The binder covered a largely hydrophobic surface of a LysR family transcriptional regulator from Actinomycetes, where a β-strand runs between helices and leads into a loop rich in proline and tryptophan. Several arginines line its edges.

Target sequence: MPDPPSAADLDLRLVRYFTVVAAHQRFGRAAEELHLTQPSLSRQIRRLERQLGARLLDRTPQGSRLTGAGEAFLPRARELLRAAAQATTEARAAARPRRIVVGWTSGLFVTPAVRQLRRRHPDCEVSTQHLDWRQCREALLDRRVDAVVSRLPWPPRAWP

Starting minibinder, 63 residues: MKVRYFKLIDLGDIEFDDDDDNFIVIPAGTDDETVRFFEDLAELLPDQNVDIFFLDDDDDDDD

All structures were computer predictions, and each outcome was a calculated assessment of their interface, not a measurement.

At the start, the binder's second strand paired with the target's strand, F23 with target S150 and V25 with target V148. The binder's helix laid F37, F38, L41 and L44 across a patch that included target I100, V102, A113 and L117. Each round mutated the parent, the best binder up to that point.

## Round 1

With A28→K + T30→W + D63→W, computed binding went down sharply. In the loop before the binder's helix, W30 reached target T89, R92, A93 and D146, but K28 lost alanine's contact with target L36. The tail gave up salt bridges to target R46 and R50, and the binder shifted. The new tryptophan contacts apparently could not offset these changes.

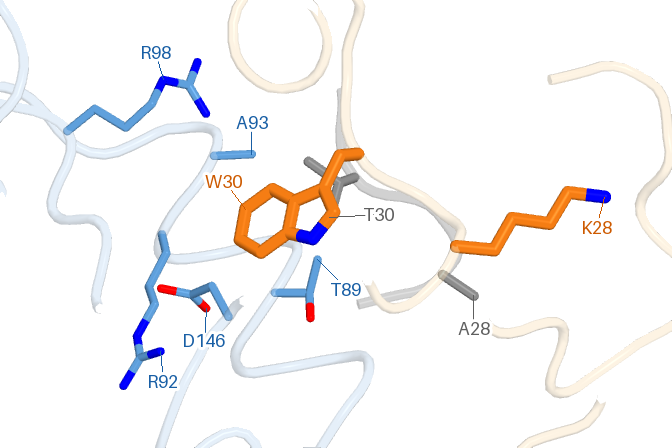
T30→W and A28→K near target T89, R92, A93 and D146, with the old binder overlaid on the new pose, old side chains gray, new ones orange and target residues blue. Each close-up shows one of several predicted models, with close polar atoms joined by dashes; some don't hold up in repeat predictions, and the text doesn't count them.

## Round 2

F16→W + V25→N + D57→Y ranked far worse, and the binder could not be placed reliably. In the parent, V25 sat on the pairing strand against target L140, P156 and W159. A polar asparagine may suit that spot poorly, though enlarging F16 or removing D57's salt bridge to target R13 could also have mattered.

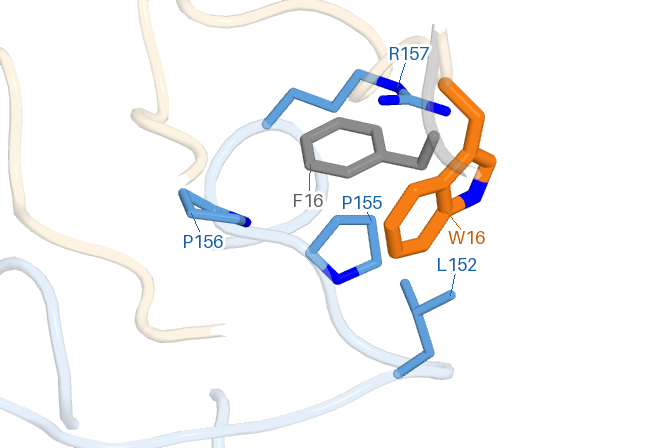
F16→W, overlaid on the parent's pose, near target L152, P155, P156 and R157.

## Round 3

N22→H + P27→S + L41→N was predicted to bind far more weakly. No dependable arrangement emerged. Binder P27 had rested on target L140 and R143, and L41 on target L117, so the polar replacements plausibly removed useful nonpolar surface.

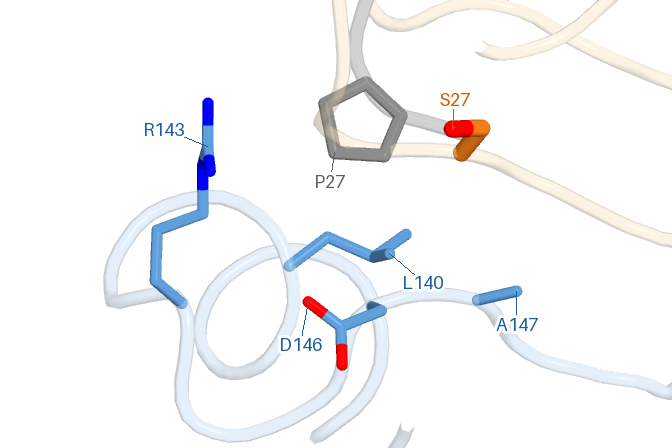
P27→S beside target L140, R143, D146 and A147.

## Round 4

K7→Y + F54→D was computed to be strongly unfavorable. These positions, on the binder's first and third strands, lost their respective contacts with target T37 and H35. The binder also moved, and G29 lost its hydrogen bond to target R16, suggesting a disturbance beyond the mutated sites.

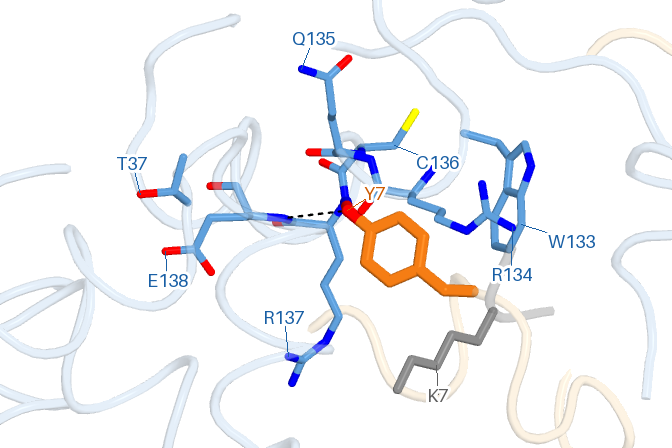
K7→Y with target T37 and the stretch from W133 to E138.

## Round 5

I14→H + D20→N + L45→W left computed binding about level, and the parent stayed. Just past the binder's helix, W45 added target L108, V110 and A113 to leucine's contact with V149. However, binder I24 left target V149 and L44 left target A113, perhaps cancelling the gain. H14 and N20 made no lasting contact.

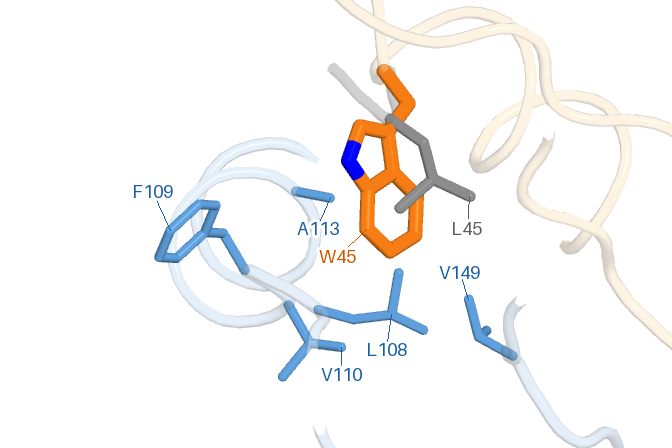
L45→W among target L108, V110, A113 and V149.

## Round 6

E15→F + F23→I was predicted to bind more tightly and became the parent. I23 kept the backbone hydrogen bond to target S150 and still touched W154, but no longer R151, P155 or P156. Binder D21 gained a backbone hydrogen bond with target L152, and L11 reached target R137. A smaller, strand-favoring isoleucine may have eased pairing, although F15, without a stable contact, could have helped indirectly.

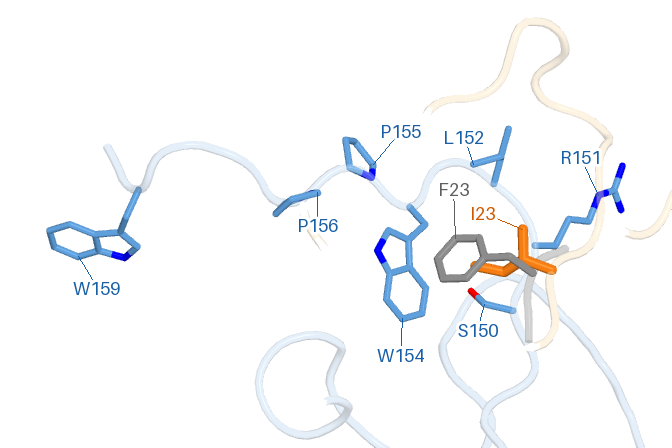
F23→I near target S150, R151, L152 and W154.

## Round 7

L45→Y + D63→N ranked about the same and was not kept. Y45 traded contact with target V149 for A113 and a hydrogen bond to the F109 backbone. The binder shifted and its tail lost a salt bridge to target R46, so gains and losses may have balanced.

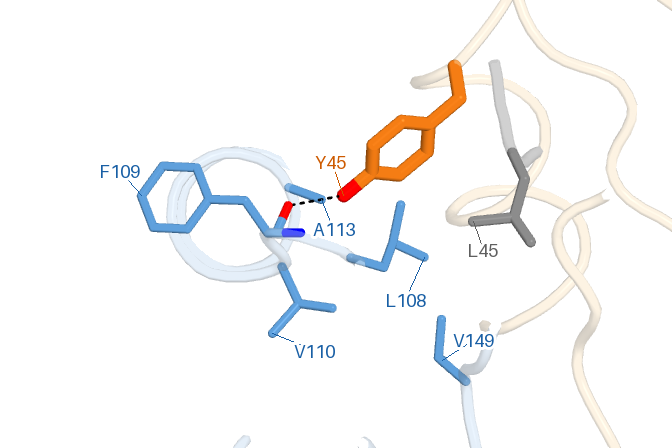
L45→Y near target F109, A113 and V149.

## Round 8

Computed binding was essentially unchanged by F16→Y + L44→F + D57→N, so the parent stood. Y16 still lay on target L152, and helix residue F44 met target A113, Q116, L117 and R120 just as leucine had. N57 settled against target L141 without evident benefit.

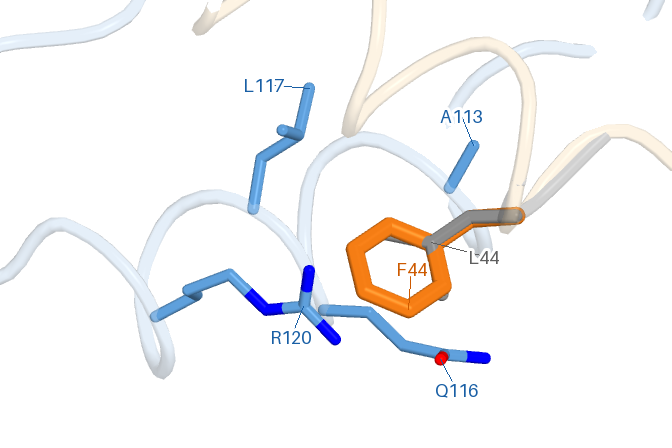
L44→F by target A113, Q116, L117 and R120, with the old binder overlaid on the new pose.

## Round 9

L11→Y + L41→F + L55→W was predicted to bind worse. F41 extended from target L117 to V102, V110, A113, V114 and V149. Meanwhile Y11 exchanged target C136 and W154 for W159, and W55 lost target L141. Those losses may have outweighed the fuller packing under the helix.

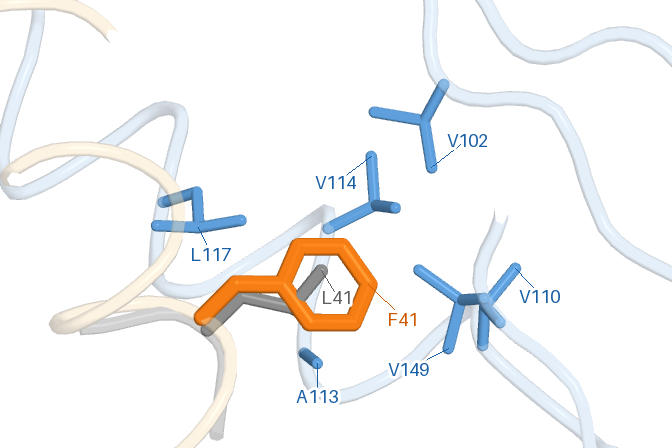
L41→F among target V102, V110, A113, V114, L117 and V149.

## Round 10

With P27→M + L41→F + L45→Y, computed binding went up, and all three were carried forward. Where L41 had touched only target L117, F41 also reached L108, V110, A113 and V149. Y45 moved from target V149 to L108 and A113, while M27 only grazed the surface.

Binder N22 took over D21's backbone pairing with target L152, and I23 released target S150, suggesting that the strand slid by one residue. The aromatic rings probably filled the hydrophobic patch better, and removing proline may have freed the strand, but neither effect was isolated.

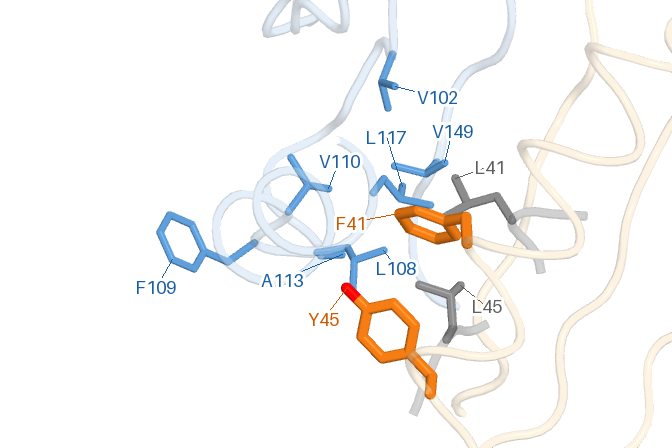
L41→F and L45→Y against target L108, V110, A113, L117 and V149.

## Round 11

D57→P + D62→P + D63→N ranked better and became the parent. P57 touched target L141 as aspartate had, and binder positions 62 and 63 remained unengaged. The contacts do not explain the gain; a stiffer, less acidic tail is one possibility.

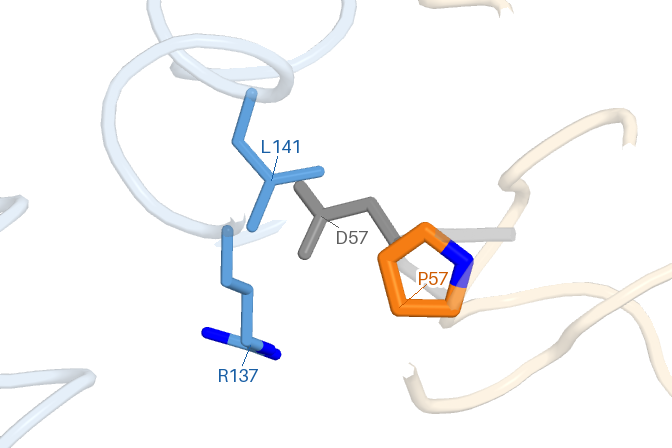
D57→P beside target R137 and L141.

## Round 12

L11→Y + D21→G was computed to be unfavorable. Y11 swapped target C136 for L140, while binder F16 lost target P153 and W154, and L55 lost target L141. G21 retained the backbone hydrogen bond to target R151. Either tyrosine's bulk or glycine's flexibility could have loosened the surrounding packing.

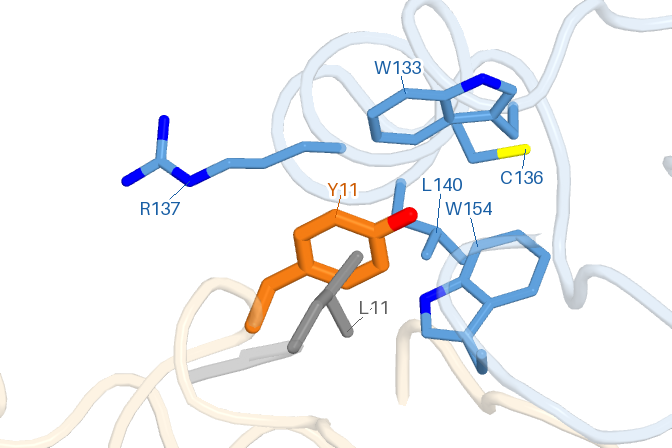
L11→Y near target C136, R137, L140 and W154.

## Round 13

L11→Y + N22→A + G29→N was predicted to bind far more weakly. Y11 left target C136 and R137, and A22 lost the backbone pairing with target L152. N29 hydrogen-bonded to target R143, but the binder moved and I23 paired with target S150 again, as though the strand had slipped back.

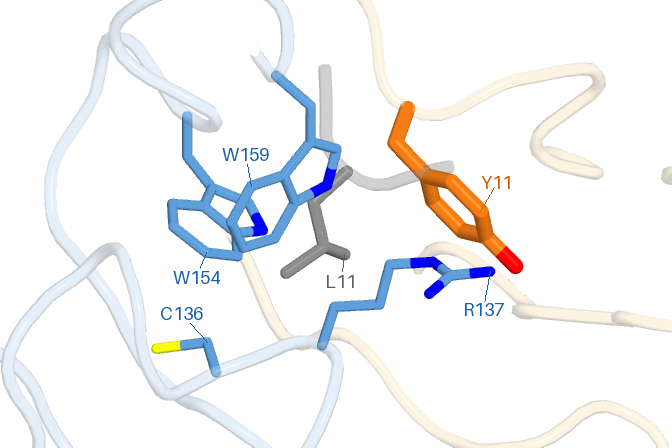
L11→Y with target C136, R137, W154 and W159.

## Round 14

Computed binding went down with D18→V + L55→W. On the binder's third strand, W55 kept target L140 and L141 and added R137. However, binder D10 lost its salt bridge to that arginine, and L11 lost target C136. Position 18 held no persistent contact before or after, making crowding by tryptophan the likelier cause.

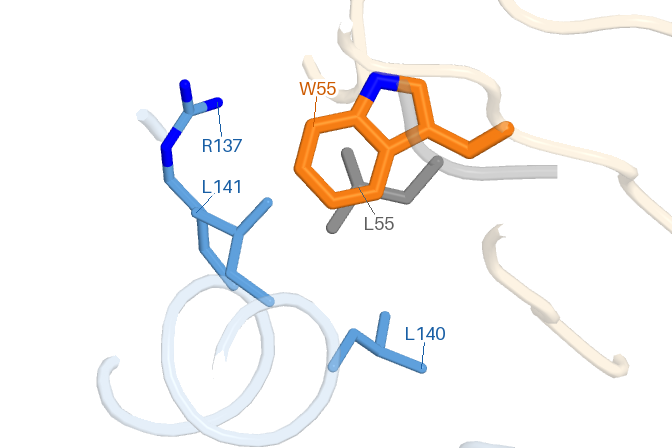
L55→W against target R137, L140 and L141.

## Round 15

L11→Y + L55→W + D59→A ranked worse. Both larger rings lay against target R137, Y11 lost target C136, and binder D10's salt bridge disappeared again, consistent with crowding around the arginine. A59 gave up only a glancing contact with target R82.

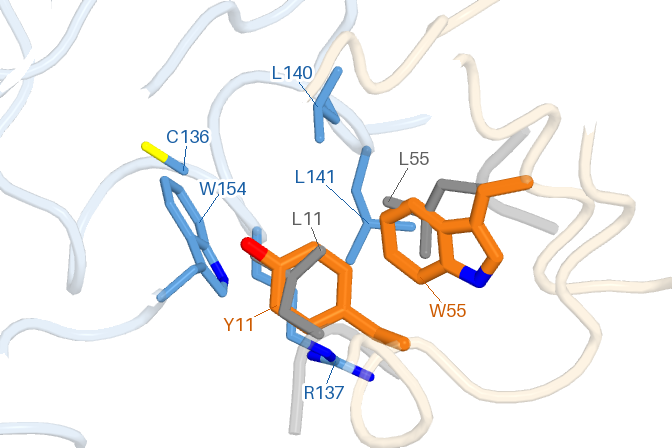
L11→Y and L55→W around target C136, R137, L140 and L141.

## Round 16

D40→E + L55→W was predicted to bind worse. On the helix, the longer E40 kept its hydrogen bond to target H121 and added a salt bridge to R120. Yet W55 again met target R137, and binder D10, L11 and F16 lost target R137, C136 and W154, respectively. Any benefit from glutamate may have been masked.

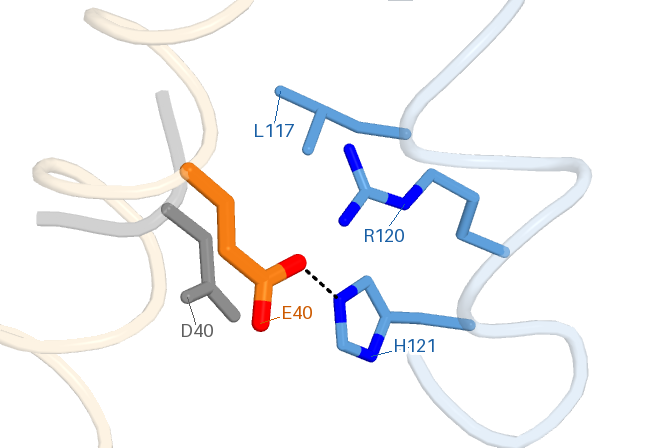
D40→E near target L117, R120 and H121.

## Round 17

F38→L + Y45→E + D58→S sent computed binding down steeply, leaving no trustworthy placement. In the parent, F38 had covered target I100, V102, D146, A147 and V149, Y45 had rested on target L108 and A113, and D58 had formed a salt bridge with target R82. A smaller anchor, a charge on hydrophobic surface and a lost ion pair could each have contributed.

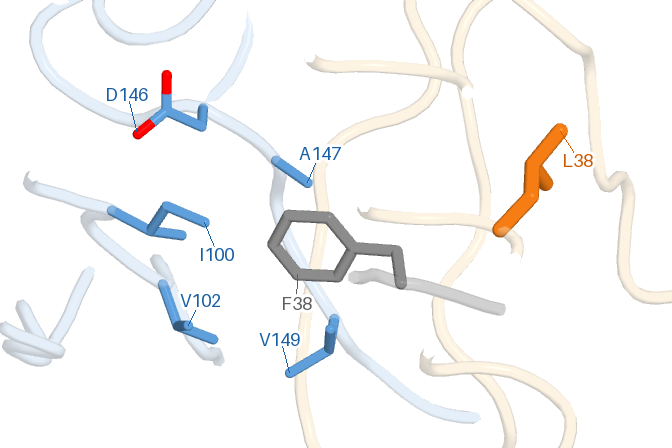
F38→L, overlaid on the parent's pose, among target I100, V102, D146, A147 and V149.

## The best design

The round 11 design was the best overall and ranked far better than the start. It carried E15→F + F23→I + P27→M + L41→F + L45→Y + D57→P + D62→P + D63→N.

Final sequence: MKVRYFKLIDLGDIFFDDDDDNIIVIMAGTDDETVRFFEDFAELYPDQNVDIFFLDPDDDDPN

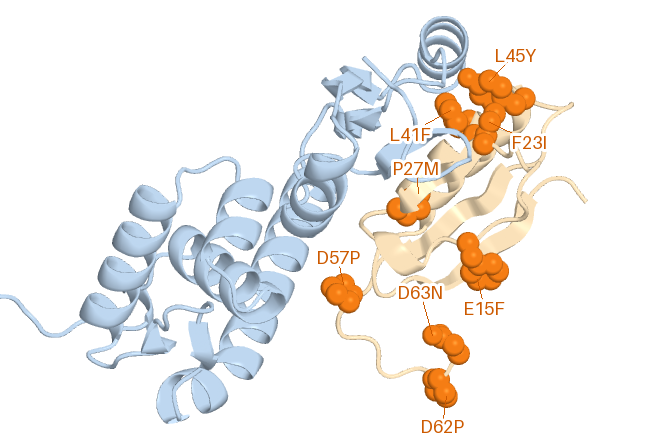
The whole final complex, with the target pale blue, the binder pale orange and side chains that differ from the start as orange spheres.

## What the predictions favored

The predictions favored a hydrophobic strand paired with the target's backbone: binder N22, I24, I26 and A28 hydrogen-bonded to target L152, S150, V148 and D146, respectively. Alongside it, aromatic F37, F38, F41 and Y45, with aliphatic L44, covered the target patch of I100, V102, L108, A113, L117 and V149. Nonpolar I14 and F16 rested on target W154. At the rim, acidic D10, E33 and E43 met target R137, R98 and R120, while D56 and D58 met target R82.

Leucine appeared the better fit at binder positions 11 and 55, beside target C136 to L141, since every variant carrying Y11 or W55 ranked worse. Because mutations always came in groups, such single-position lessons remain inferences. With that caveat, the predictions argued against bulky rings around target R137, a smaller side chain at binder position 38, and small polar or charged residues at binder positions 25, 41 and 45.